# Minibinder variants against a Tenacibaculum SCP domain-containing protein

A phenylalanine on a target helix marked this site on the SCP domain-containing protein from Tenacibaculum. The starting minibinder, 86 residues long, approached it with helix 2 and strands 2 and 3. All structures and binding outcomes here came from computed models of the complex, not from measurements.

Target sequence: MFSKKHFLILLIAFSFLSCGDNSTDEIEDLENKSITQEVHQLVNEHRATIGKSALTFNNQISEMALEHTKYMINKGKISHDNFDARFAQVRALVNAMSFAENVASKQNSAQEVVTGWLNSAGHRANIEGDYTHTGIGVLKNASGNYYFTQLFYSK

Starting binder: DSLEDDNVRLIDVYDTFDDALDAAEESAVENGYSEDMITIKQLNNGKVFELVFSESPDDSISYGIIFEDGKYYLIEVSDEDEDEDE

Predicted starting complex, target first:
């Protein structure tokens, strides 16, 4: 039971032979976006179990999370470097009053990273905190290891 | 009043946020905490940053980075003997 849209999507993916570089980047980009959406879903599912409102996903803040994820990949380890600059940017963009950050690497799925954060008191406190919005950035390094940044803010 | 002063101690002053952060991580490691278990949030409209290093829900150490006059002041917040009666 395929629609024309599903068939067209399959044809685009199959035409990988035409130029190579863009098709590989598109597949990886879709994988990263899928994991990002799953992290968001799992965090909000957890918040619901403790009576907290769902966090609203913000695309601009997610771009900032992605930039920090790139930074950590280049550094080769997780880090909260430049957190003060990230807050200054979030404040300028959305007038944030509170702001927090969770980072991770080595996990291979959204479930693994969210479980790991929830098993850490500090990371769990951010997930359960009085925030209203979130942004998430997920990338793989050259070795295939995922790096994660989740930003939380409220106005 | 004087007991609250005993809960807060200046560690040092730094030119950048990242230098103060590195010093907090080093202090937490000296106190037996993993630097990878750090969480961070900001307070007071970007003038104060709270750092918490947690091993478990009941075992953590806290620091503050205060930005004032272009400098970053790293403070340590001691475990509360007088507690949260405040």

## Round 1: P57W

Binder loop residue P57 only grazed target A121. P57W made no appreciable change to predicted binding, and the starting sequence remained the working design. The tryptophan lay against target A121 and R124, and hydrogen bonds appeared from binder I40 and S54 to target E101 and G122, apparently without net benefit.

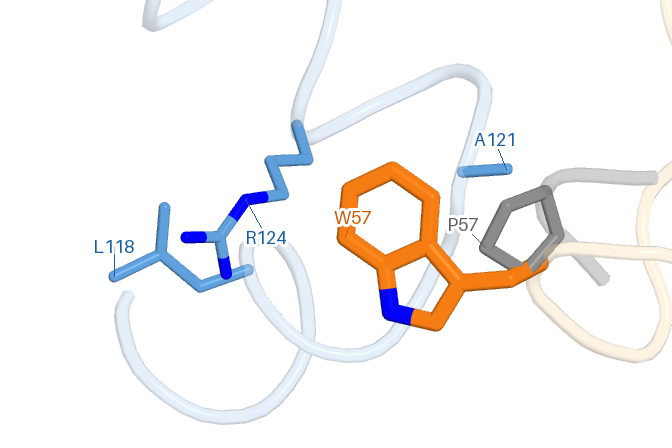
P57W near target L118, A121 and R124, with the old side chain gray, the new one orange and target residues blue. Only one of the repeated predictions is pictured each time, with dashes for its possible hydrogen bonds; the text follows the consensus of the predictions, so the two can differ.

## Round 2: N45T

The backbone of binder loop residue N45 hydrogen-bonded to target R91. In the presence of N45T, modelled binding appeared diminished. The complex could not be placed reliably, but a branched threonine may have disfavored the loop's shape.

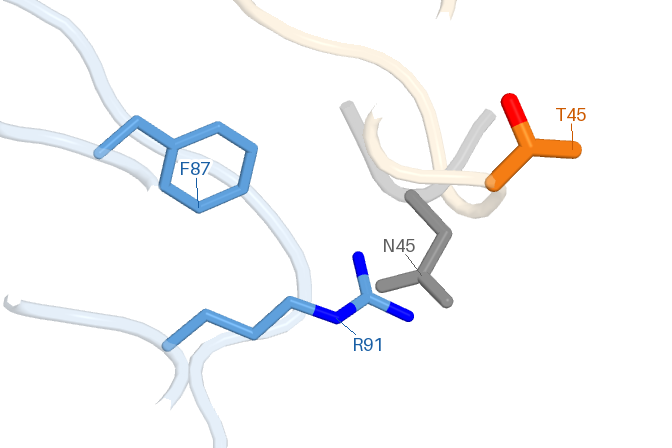
N45T near target F87 and R91.

## Round 3: D36N

Binder loop residue D36 rested on target I78. With D36N, the binder was predicted to hold the target about as firmly, and the mutation was set aside. Asparagine kept that contact, suggesting the charge mattered little. Backbone hydrogen bonds from binder I38 and I40 to target H123 and E101 also appeared.

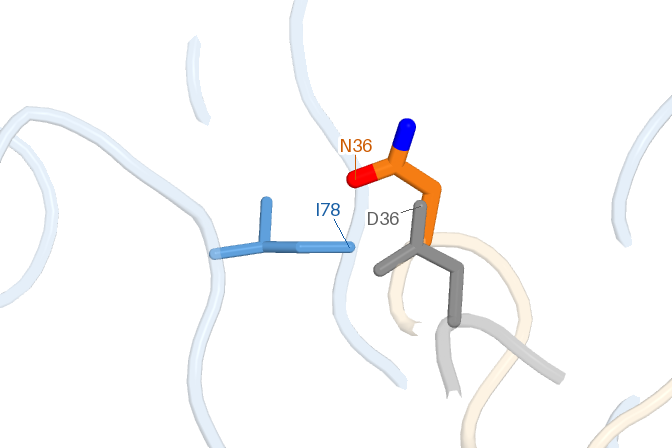
D36N beside target I78.

## Round 4: I40N

I40, on binder strand 2, nestled against target H80 and F83. I40N was a predicted regression from the working design. No dependable pose emerged; a polar amide probably suited these rings poorly.

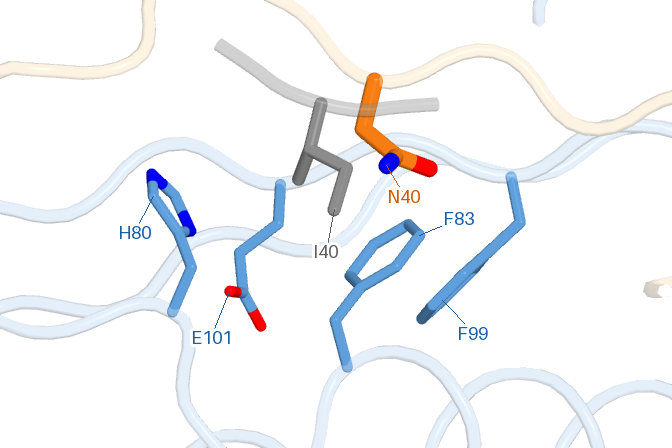
I40N laid onto the earlier design's pose, with target H80, F83, F99 and E101.

## Round 5: F17M

F17, on binder helix 2, lay against target F83 and D84. With F17M present, computed binding appeared weaker. The binder's placement became uncertain, perhaps because flexible methionine could not replace a flat ring.

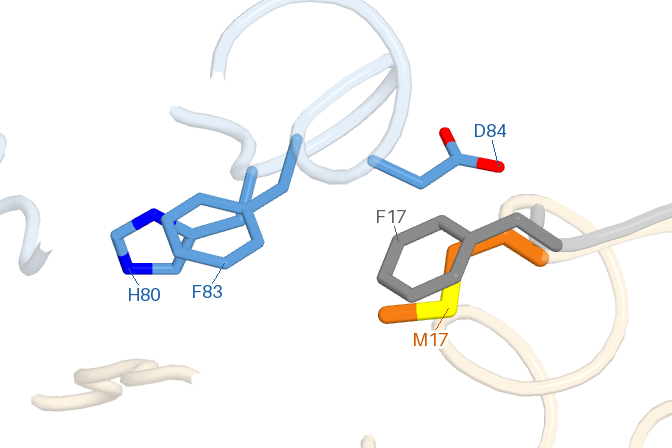
F17M near target H80, F83 and D84.

## Round 6: K41S

K41, on binder strand 2, leaned on target A100. With K41S, the binder was expected to hold the target less firmly. The model gave no trustworthy contacts, but serine was probably too short to supply lysine's nonpolar stem.

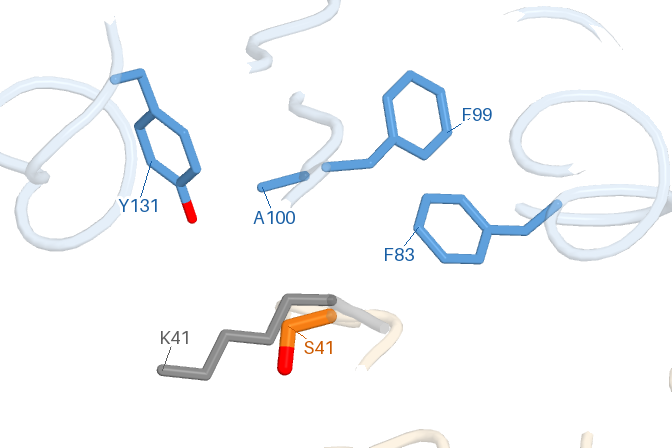
K41S laid onto the earlier design's pose, with target F83, F99, A100 and Y131.

## Round 7: I40F

I40F put a ring where the binder's isoleucine met target H80 and F83. The prediction was a step back from the working design, with no settled pose. Since asparagine also lost ground, this position seemed to need a particular shape as well as nonpolar character.

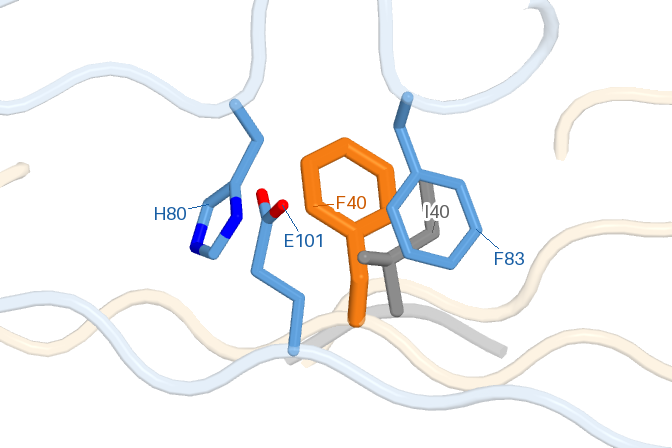
I40F near target H80, F83 and E101.

## Round 8: D18N

D18, on binder helix 2, touched target D81, hydrogen-bonded to the N82 backbone, and sat near the negative charges of D81 and D84. In the presence of D18N, predicted binding appeared enhanced, and this variant became the working design. Asparagine preserved the packing and the backbone bond while adding a further hydrogen bond to target N82. That bond and relief from charge repulsion likely explained the gain.

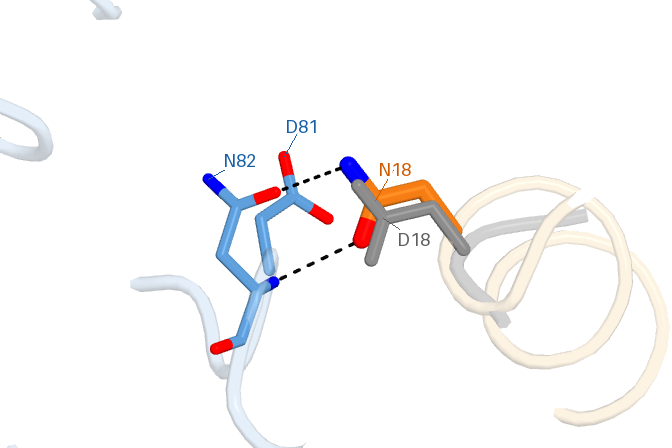
D18N beside target D81 and N82.

## Round 9: F17R

F17R replaced the binder ring lying on target F83 and D84 with a positive side chain. In the prediction, the binder held the target far less firmly than the D18N working design did. No reliable arrangement was found, and any attraction to target D84 apparently failed to repay the lost ring.

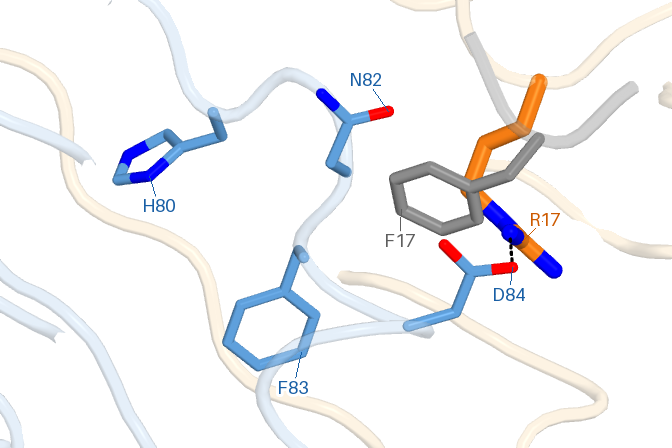
F17R near target H80, N82, F83 and D84.

## Round 10: F17I

F17I offered target F83 and D84 a branched, nonpolar side chain instead of the binder's ring. It was a large computed regression. The pose was unresolved, but the result suggested that hydrophobicity alone was insufficient here.

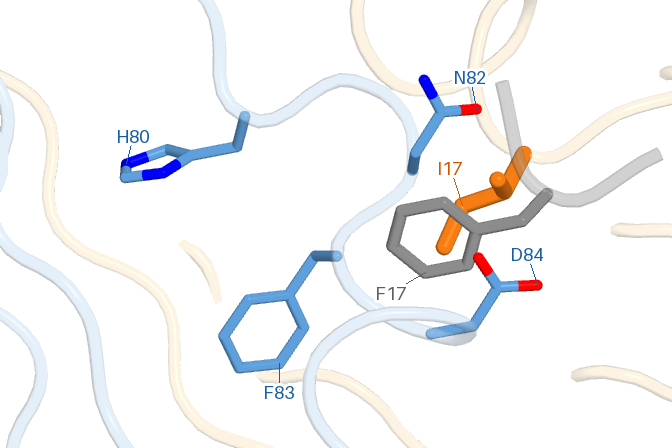
F17I with target H80, N82, F83 and D84.

## Round 11: N31K

N31, on binder helix 2, had no consistent contact with the target. With N31K present, modelled binding appeared essentially unaffected, and the mutation was not kept. Lysine found no lasting partner either, probably because the position lay outside the interface.

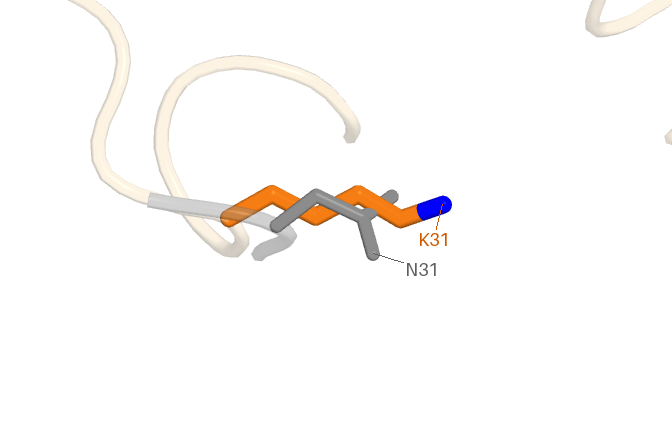
N31K, with no target residue close enough to draw.

## Round 12: F17N

F17N swapped the binder ring against target F83 and D84 for a small amide. With it, the binder's predicted hold was far weaker. Its position could not be established; asparagine presumably lacked the broad surface needed to cover target F83.

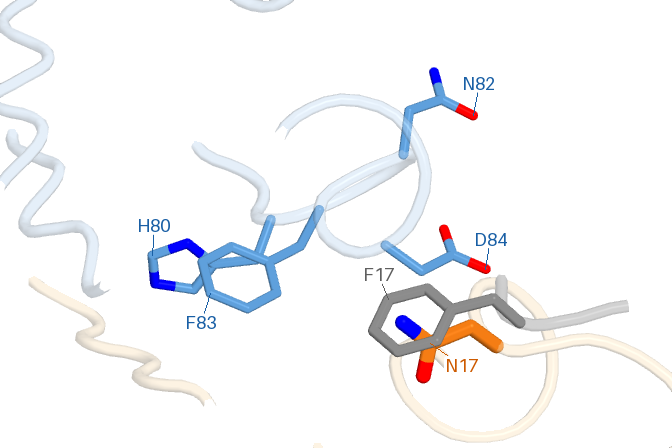
F17N alongside target H80, N82, F83 and D84.

## Round 13: M37N

Binder loop residue M37 rested against target S120. M37N ranked about level with the working design in predicted binding and was not carried forward. Asparagine hydrogen-bonded to target S120 instead, apparently an even trade for the packing.

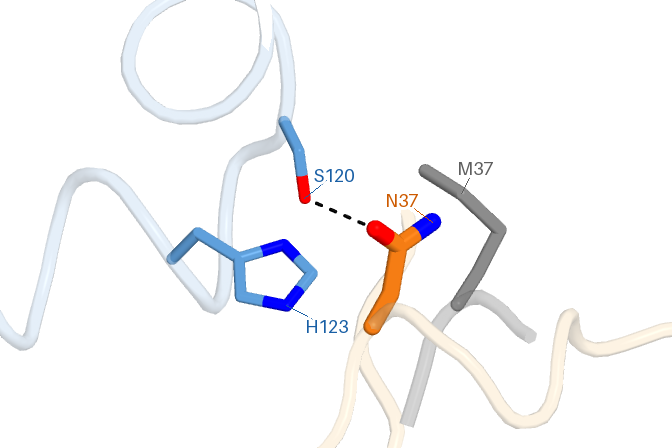
M37N near target S120 and H123.

## Round 14: L21F

L21, on binder helix 2, pressed against target H80. In the presence of L21F, computed binding appeared greatly diminished. No convincing pose remained, possibly because the larger ring crowded the histidine.

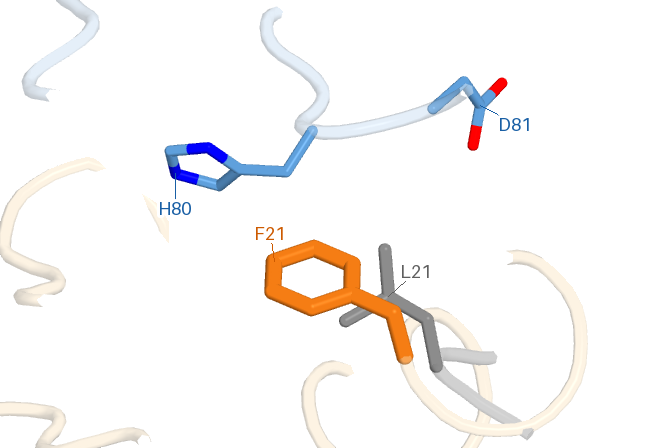
L21F beside target H80 and D81.

## Round 15: I40Y

I40Y placed tyrosine where the binder's isoleucine contacted target H80 and F83. With it, the binder was predicted to hold the target much less firmly. The geometry was uncertain, but as with phenylalanine, the ring was probably too bulky.

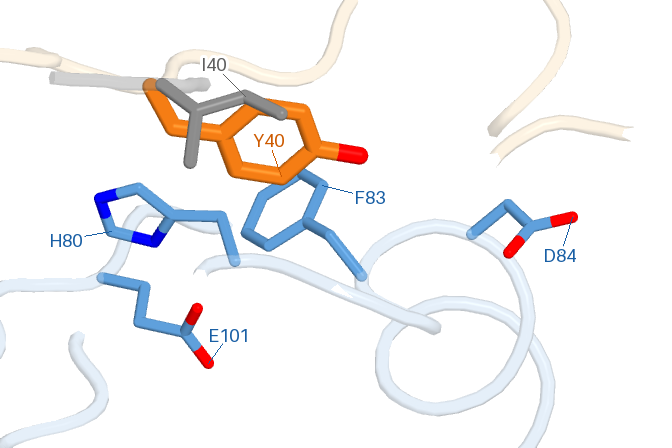
I40Y laid onto the earlier design's pose, with target H80, F83, D84 and E101.

## Round 16: F17L

F17L substituted leucine for the binder ring touching target F83 and D84. The prediction fell far below the working design, without a dependable pose. Leucine is nonpolar and comfortable in helices, so this loss, like the others here, pointed to a need for the ring itself.

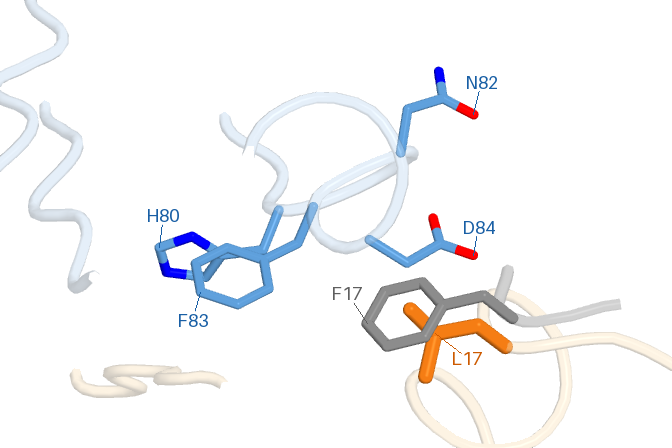
F17L near target H80, N82, F83 and D84.

## Round 17: T39S

T39, on binder strand 2, sat against target helix residues G122 and H123. In the presence of T39S, predicted binding appeared greatly enhanced, and the mutation joined D18N in the working design. Serine kept those contacts and hydrogen-bonded to the target G122 backbone. Binder I40 gained packing with target E101 and a backbone hydrogen bond to target N126, while binder Q42 reached target F83. Removing threonine's methyl group may have let the strand settle closer.

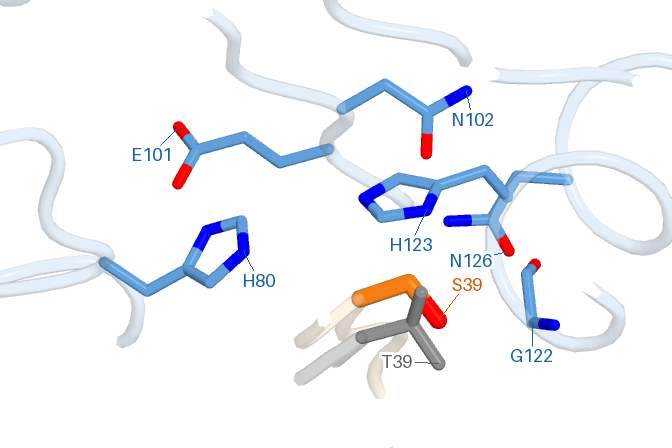
T39S among target H80, E101, N102, G122, H123 and N126.

## Round 18: M37S

In this working design, binder M37 only brushed target S120 and H123. With M37S, the binder was predicted to hold the target more firmly, and the mutation was kept. Serine's own contacts were just as marginal, but its neighbors shifted. Binder D36 settled on target I78, and binder S56 formed a backbone-to-backbone hydrogen bond with target N119. Binder S54 exchanged its packing and earlier hydrogen bond with target S120 for a bond through its own backbone, and binder Q42 left target F83. The benefit was probably indirect, and the contacts did not fully explain it. The neutral M37N result came before T39S, so either the side chain or its surroundings could have made the difference.

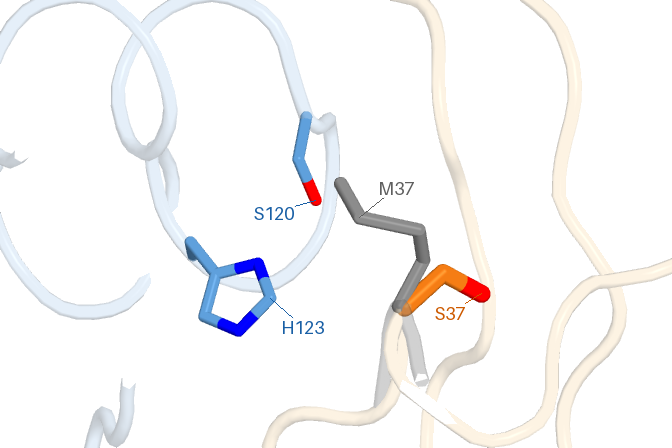
M37S near target S120 and H123.

## D18N/M37S/T39S

The best design overall carried D18N/M37S/T39S. Its predicted binding ranked far above that of the start, and its interface was modelled with confidence.

Final binder: DSLEDDNVRLIDVYDTFNDALDAAEESAVENGYSEDSISIKQLNNGKVFELVFSESPDDSISYGIIFEDGKYYLIEVSDEDEDEDE

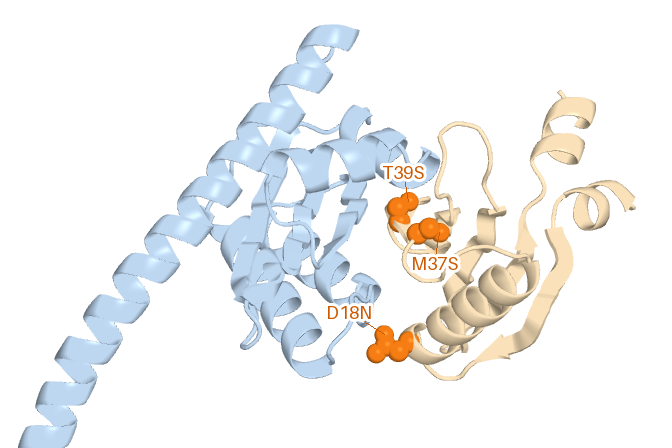
The whole final complex, with the target pale blue, the binder pale orange and the D18N/M37S/T39S side chains as orange spheres.

## What the target wanted from a binder

The predictions favored a closely fitted nonpolar core around target H80 and F83, with phenylalanine at binder position 17, leucine at 21 and isoleucine at 40. Binder I38 and F49 also lined this patch but were not varied. Alongside it, binder I40 and Q42 paired their backbones with target strand residues E101 and F99.

Around that core, the models preferred a neutral amide at binder position 18, facing acidic target D81 and D84, and small serines at 39 and 37, near target S120 to H123. They also favored keeping binder K41 and N45, although N45 showed no contact in the final interface. The changes tried at 31, 36 and 57 made little difference.

The predictions argued against losing the ring at binder position 17, placing a negative charge at 18, adding aromatic bulk at 21 or 40, making 40 polar, or shortening 41 to serine.